The target is an AraC effector-binding domain-containing protein from Paenibacillaceae.

Target sequence: MEAILVDKGSMMAVGVSLQAILPIEREERNIPKLHDAFESRISEIEHRMNNDSIGIFIDPPNYDYRTDPFTWMAAVEVSSLENIPEGMSSITLPASTYVRAAYQGQPHEAYQVYDFLYNWIEQSTYELADSYGIEIRRVSVAAYQGEEVIELMLPIISES

Starting minibinder sequence: VLTKSGREFYFEAEVLFLVEARAISAAFKKGMREAGKSNLEERERIRREYRRLLEFMEAFMLA

Nothing here was measured: every structure and outcome comes from computational prediction.

The first trial makes the replacement F11W in the binder's first helix, where Phe11 only grazes the target's Asp36 and Arg137. The variant is predicted to bind worse than the start. It cannot be placed reliably on the target, so contacts do not explain the loss, though the larger ring may be hard to accommodate.

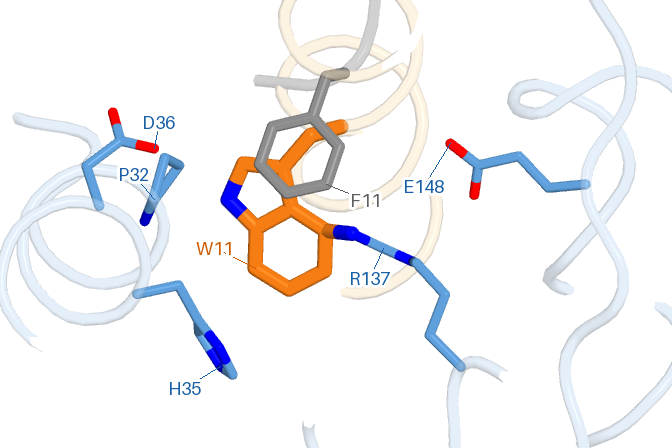
F11W near target His35, Asp36 and Arg137, with the old side chain in gray, the new one in orange and target residues in blue. Here and below, any dashes link polar atoms that lie close in one sampled model; the text counts only contacts that most of the models share.

The second trial applies A23L/K30Q/L62Y to the start. Binder Ala23 rests against target Tyr65, Lys30 brushes target Asn62 and Tyr63, and Leu62, on the second helix, lies against target His108. The modelled interaction gets much weaker. No dependable complex emerges; leucine might crowd Tyr65, but the three effects cannot be separated.

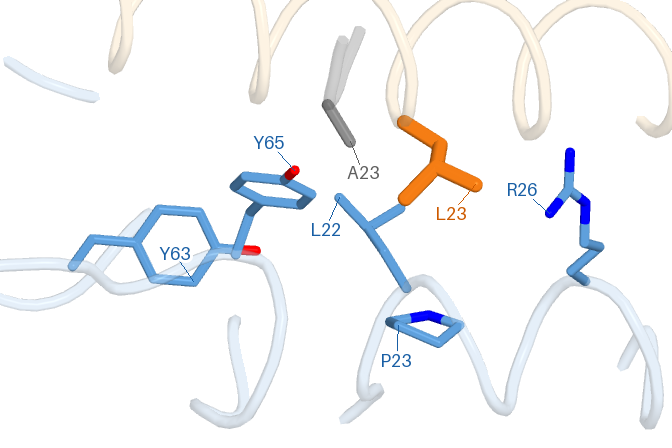
A23L with target Leu22, Tyr63 and Tyr65.

E14Y replaces a first-helix glutamate that forms a salt bridge with target Arg137 and touches target Pro107 and Glu148, despite sharing the latter's charge. This variant underperforms the start in silico. Its placement is uncertain, but losing the salt bridge may cost more than relieving the repulsion gains.

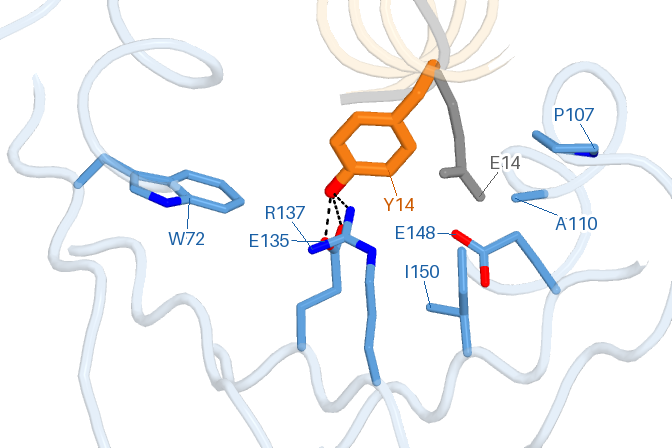
E14Y among target Pro107, Arg137 and Glu148.

E20D shortens the binder's Glu20, a first-helix residue that lies against target Leu22 and Arg26 and pairs with the arginine's charge. The calculation disfavors the change and leaves the binding geometry unresolved. Since aspartate keeps the charge, the reach of glutamate probably matters.

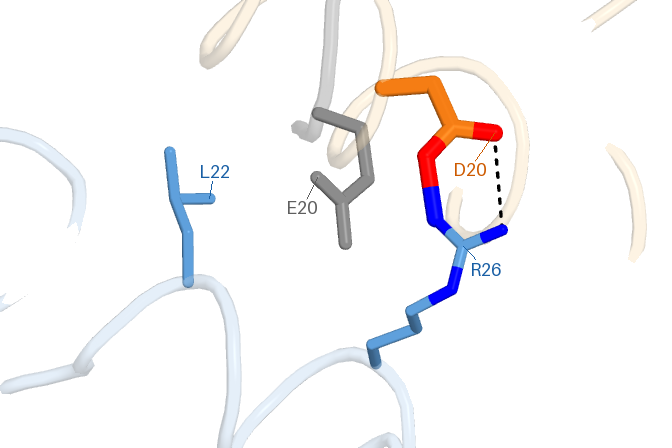
E20D beside target Leu22 and Arg26.

The next trial is L16K/S25I/K37R. Binder Leu16 contacts target Glu25, Arg29 and Pro32, Ser25 meets target Tyr118, and the loop residue Lys37 just reaches target Glu159. The result is expected to be a weaker binder, so the start remains the best design so far. There is no trustworthy pose to inspect. A lysine near target Arg29 could be repelled, but either of the other replacements could also be responsible.

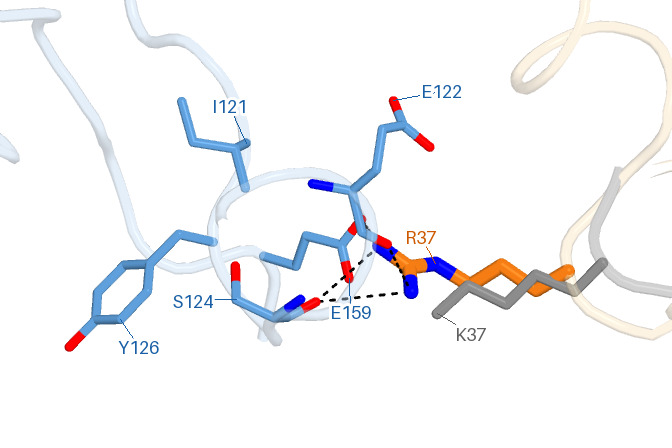
K37R with target Glu122, Tyr126 and Glu159.

A26R puts a long, positive side chain on the first helix, where Ala26 makes only marginal contact with target Asp59 and Tyr118. It outperforms the start in silico and is carried forward. The binder's new Arg26 forms a salt bridge with Asp59, hydrogen-bonds to Tyr118 and touches target Ser131. Elsewhere, binder Arg47 gains a hydrogen bond to target Asn119. Arginine likely helps by spanning a gap to polar partners that alanine cannot engage.

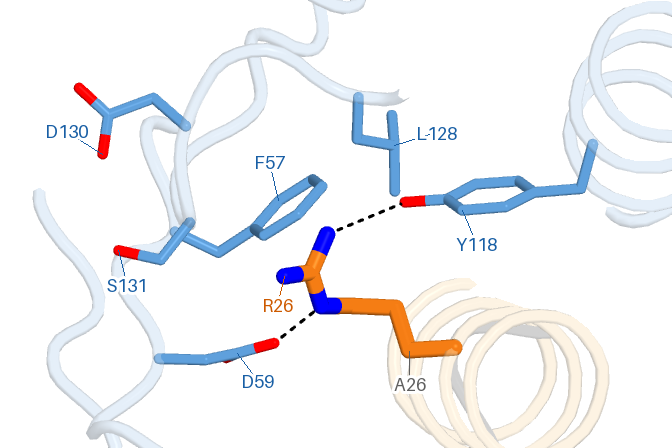
A26R with target Asp59, Tyr118 and Ser131.

On that background, A21L enlarges the binder's Ala21, which sits against target Tyr111 and Tyr114. Predicted binding is far worse. The variant finds no convincing position, and a plausible reading is that the two rings leave room for little more than a methyl group.

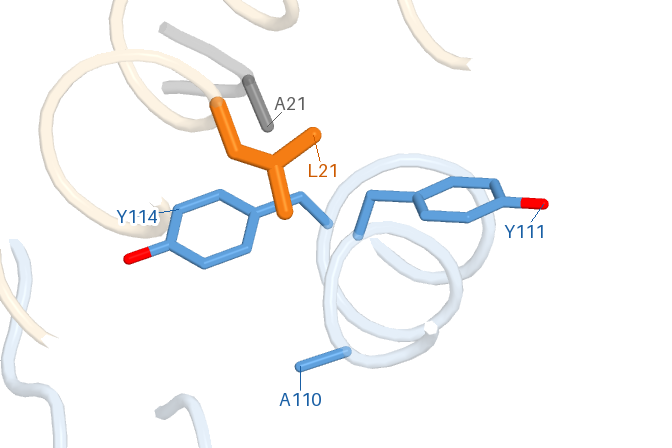
A21L next to target Ala110, Tyr111 and Tyr114.

A21W offers the same two target tyrosines an aromatic neighbor in place of alanine. It is strongly disfavored by the calculation, again without a settled pose. With both an aliphatic and an aromatic side chain faring badly, size is the likely problem.

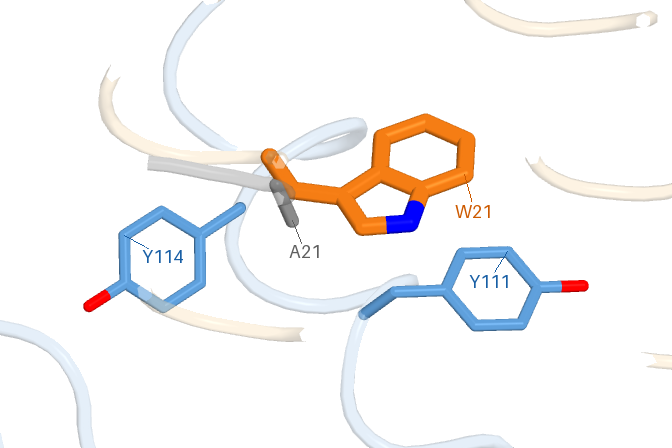
A21W next to target Tyr111 and Tyr114.

One helical turn away, L18F replaces a binder leucine nestled among target Ala110, Tyr111, Tyr114 and Glu135. The modelled interaction weakens sharply. Phenylalanine keeps all those neighbors and adds target Ile150, while binder Glu58 comes near the like-charged target Glu109. These contacts do not readily explain so large a loss, although the rigid ring may fit less well than leucine.

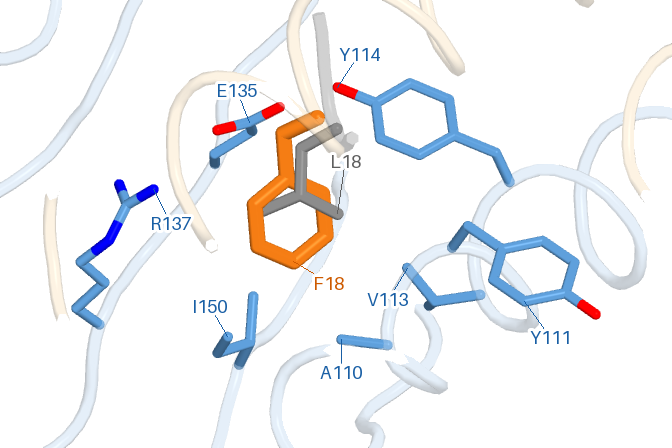
L18F among target Ala110, Tyr111, Tyr114, Glu135 and Ile150.

E20Y exchanges the binder glutamate that touches target Leu22 and pairs with target Arg26 for an aromatic residue. It underperforms the best design so far by a wide margin in silico. Its contacts cannot be assigned with confidence, but a neutral ring seems a poor substitute for the charge pair.

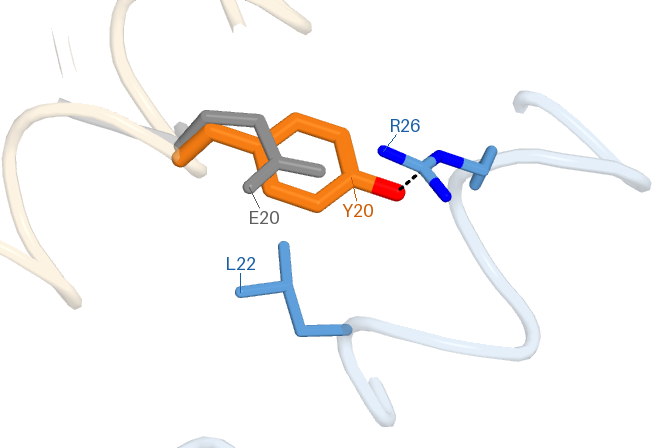
E20Y beside target Leu22 and Arg26.

E12F/F17L/R51P alters both binder helices. Glu12 pairs with target Arg29 and touches target Pro32, Phe17 lightly contacts target His108 and Tyr111, and Arg51 forms a salt bridge with target Asp115. The variant is expected to be a much weaker binder and has no reliable bound arrangement. Lost charge pairs and a proline that could disrupt the second helix are both plausible causes, and the trial does not distinguish them.

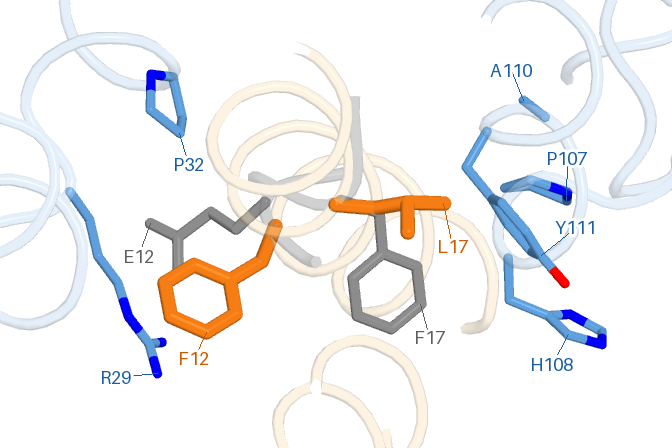
E12F/F17L, with the variant laid onto the earlier design's pose, near target Arg29, Pro32, His108 and Tyr111.

S25Q lengthens the binder's Ser25, which lies against target Tyr118. The calculation heavily disfavors it and gives no clear pose. Space here may be tight, a reading consistent with the earlier combination containing S25I.

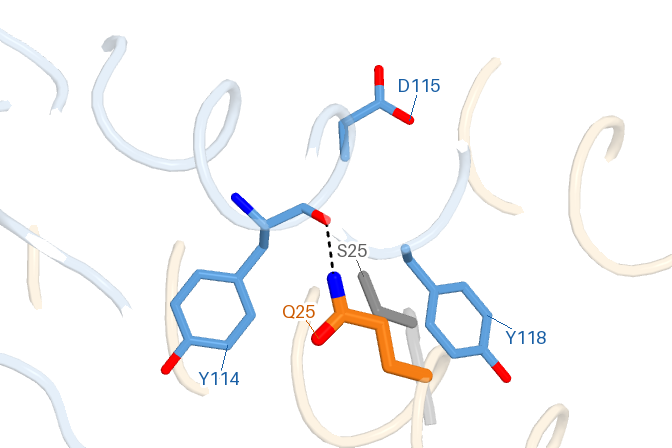
S25Q with target Tyr114, Asp115 and Tyr118.

E20M keeps a long, flexible side chain where binder Glu20 meets target Leu22 and Arg26, but removes the charge. It is predicted to bind far worse. Although the complex is poorly defined, the result suggests that length alone is not enough.

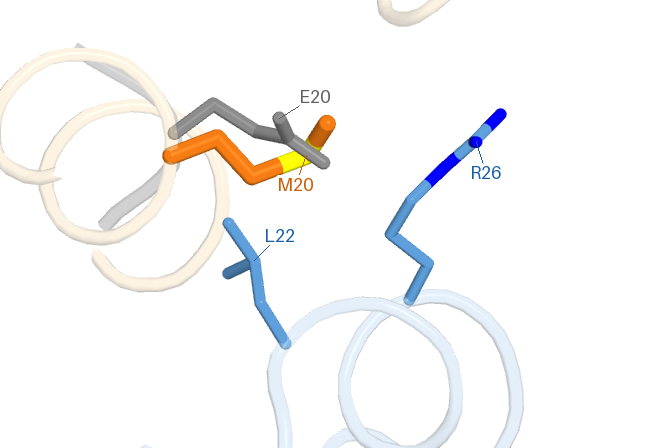
E20M beside target Leu22 and Arg26.

E20S puts a small polar residue in place of that same glutamate, the partner of target Leu22 and Arg26. The modelled interaction becomes much weaker, with no firm placement. Taken together, the replacements here suggest that the position needs both negative charge and the length to deliver it.

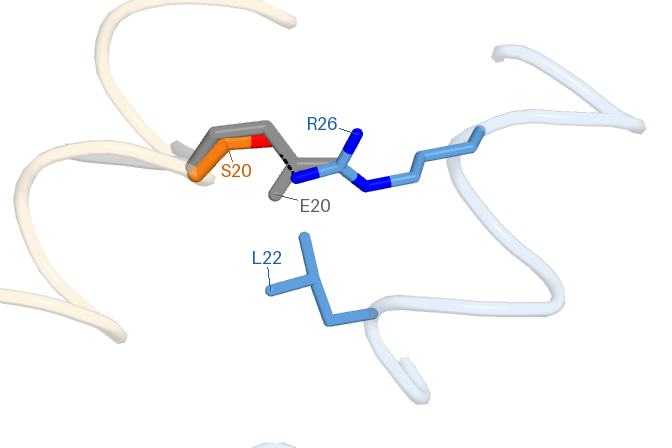
E20S beside target Leu22 and Arg26.

On the binder's second helix, M57D replaces a methionine that leans on target Tyr111. The variant greatly underperforms in silico. Its pose is too uncertain to interpret, but aspartate offers an aromatic ring little nonpolar surface and is a poor helix former, and either could contribute.

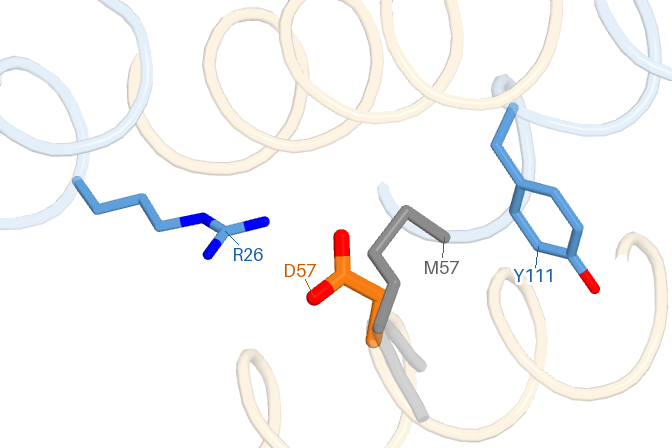
M57D with target Arg26 and Tyr111.

A13D adds an acid to the first helix at Ala13, which has no consistent contact with the target. This design is predicted to bind far better, and A13D/A26R becomes the best design so far. Binder Asp13 forms a salt bridge with target Arg29. Binder Val1 and Phe9 also gain contact with target His108, and Phe9 with target Pro107, while binder Arg26 loses its hydrogen bond to target Tyr118 and Met57 leaves target Tyr111. The new charge pair is the likeliest source of the gain, perhaps helped by a small shift in how the binder sits.

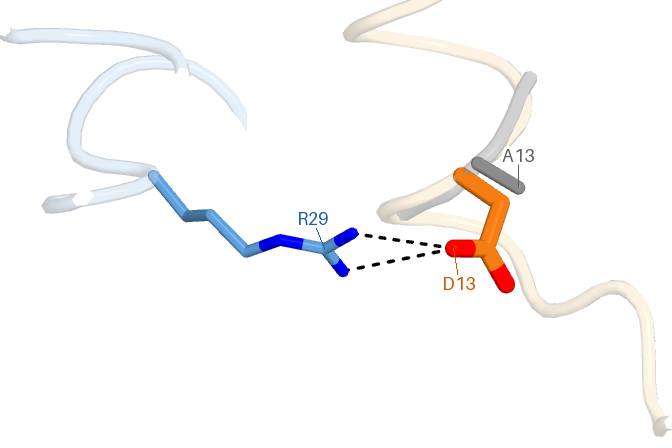
A13D with target Arg29.

E14F/E20M/R26A is made on that design. Binder Glu14 pairs with target Arg137 near Pro107 and Glu148; binder Glu20 pairs with target Arg26 beside Leu22; and binder Arg26 pairs with target Asp59 beside Tyr118 and Ser131. The combination is strongly disfavored by the calculation. Phe14 contacts target Pro107, Ala110, Glu148 and Ile150, Met20 touches target Arg26, and Ala26 touches target Tyr63. This nonpolar contact apparently fails to make up for the lost salt bridges, in line with earlier single replacements at these positions, though each one's share is unknown.

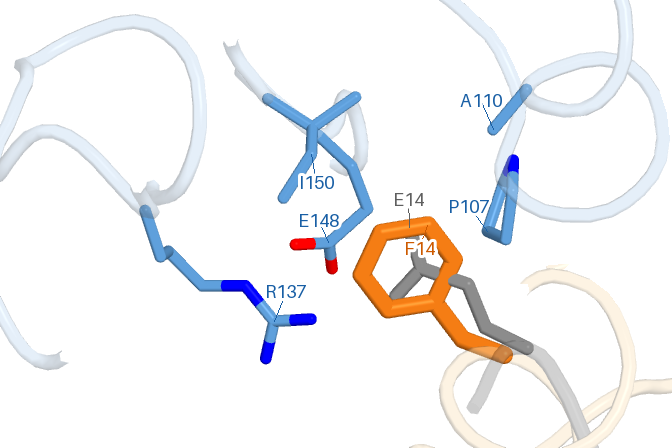
E14F among target Pro107, Ala110, Arg137, Glu148 and Ile150.

R22F/L54R/E58S changes residues on both helices. Binder Arg22 lies among target Phe57, Tyr63, Phe70 and Tyr114, with a salt bridge to target Asp59 and a hydrogen bond to Tyr63. Binder Leu54 touches target Tyr111 and Asp115, and binder Glu58 hydrogen-bonds to that tyrosine. A far weaker binder is expected, and no credible complex is obtained. Losing an arginine that suits both aromatic and acidic neighbors could be costly, but its effect is not isolated.

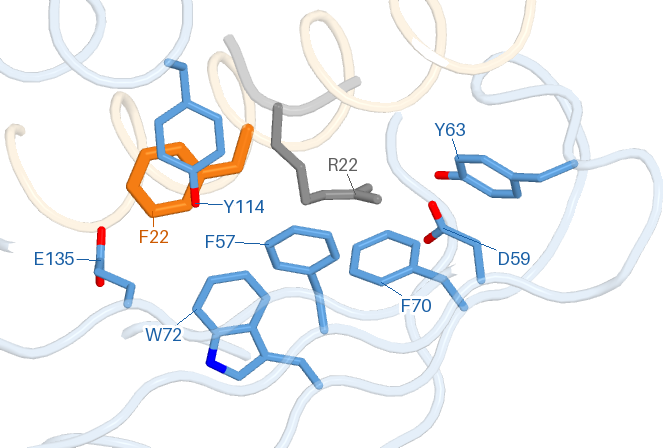
R22F among target Phe57, Asp59, Tyr63, Phe70 and Tyr114.

K29L/F56E/M61F is also made on A13D/A26R. Binder Lys29 rests on target Tyr118 and Leu128 and pairs with target Glu122, while Phe56 and Met61, on the second helix, have no persistent target contacts. The modelled interaction gets stronger, and all three replacements are kept. Leu29 gives up the salt bridge but fits against target Tyr118, Ile121, Glu122 and Leu128. Glu56 forms a salt bridge with target Arg26, which Phe61 only skims.

Elsewhere, binder Val19 and Ile24 gain contact with target Phe70 and Tyr65, respectively, and binder Glu12 approaches the like-charged target Asp36. Binder Arg22, Arg26 and Lys30 lose some contact with target Tyr63, Ser131 and Asn62, respectively. Leucine's fit to a largely nonpolar patch and the added charge pair are both reasonable explanations, but neither can be credited alone.

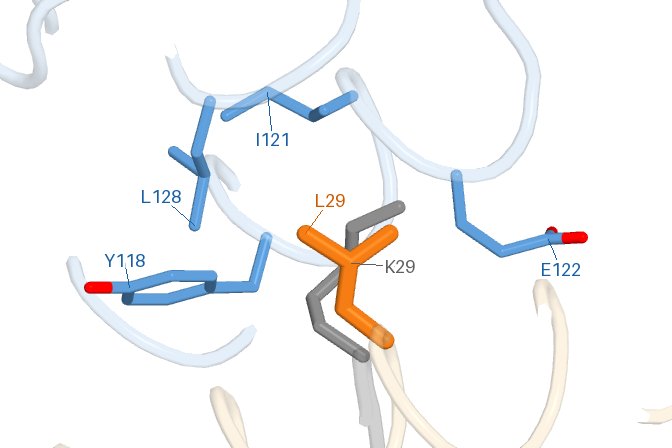
K29L with target Tyr118, Ile121, Glu122 and Leu128.

The best design overall carries A13D/A26R/K29L/F56E/M61F and is predicted to bind far better than the start, with a confidently modelled interface.

Final sequence: VLTKSGREFYFEDEVLFLVEARAISRAFLKGMREAGKSNLEERERIRREYRRLLEEMEAFFLA

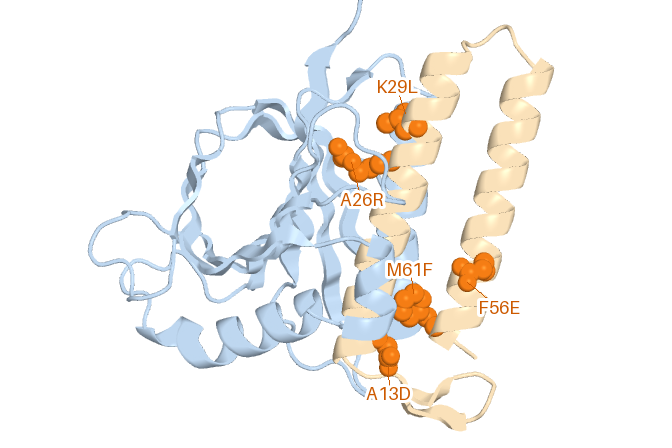
The whole final complex, with the target in pale blue, the binder in pale orange and side chains that differ from the start as orange spheres.

The predictions favor a binder whose first helix carries most of the interface, combining a close fit against the target's tyrosines with well-placed opposite charges. Single replacements support Asp13 facing target Arg29, Glu14 facing target Arg137, Glu20 facing target Arg26, and an arginine at binder position 26 reaching target Asp59. Along target Tyr111, Tyr114 and Tyr118, the calculation prefers leucine at binder position 18 and the small Ala21 and Ser25.

Evidence from combined replacements is less direct, but is consistent with keeping binder Arg22 in its aromatic and acidic surroundings, Leu16 near target Pro32, a small residue at position 23, leucine at 29 and glutamate at 56. The second helix also covers target Tyr111 with Met57 and Glu58.

The predictions argue against added bulk at binder positions 11, 18, 21 and 25, shortening or neutralizing Glu20, trading Glu14 for an aromatic ring, and placing aspartate at 57. They most clearly favor adding a complementary charge where a binder alanine makes little contact and a charged target residue lies within reach.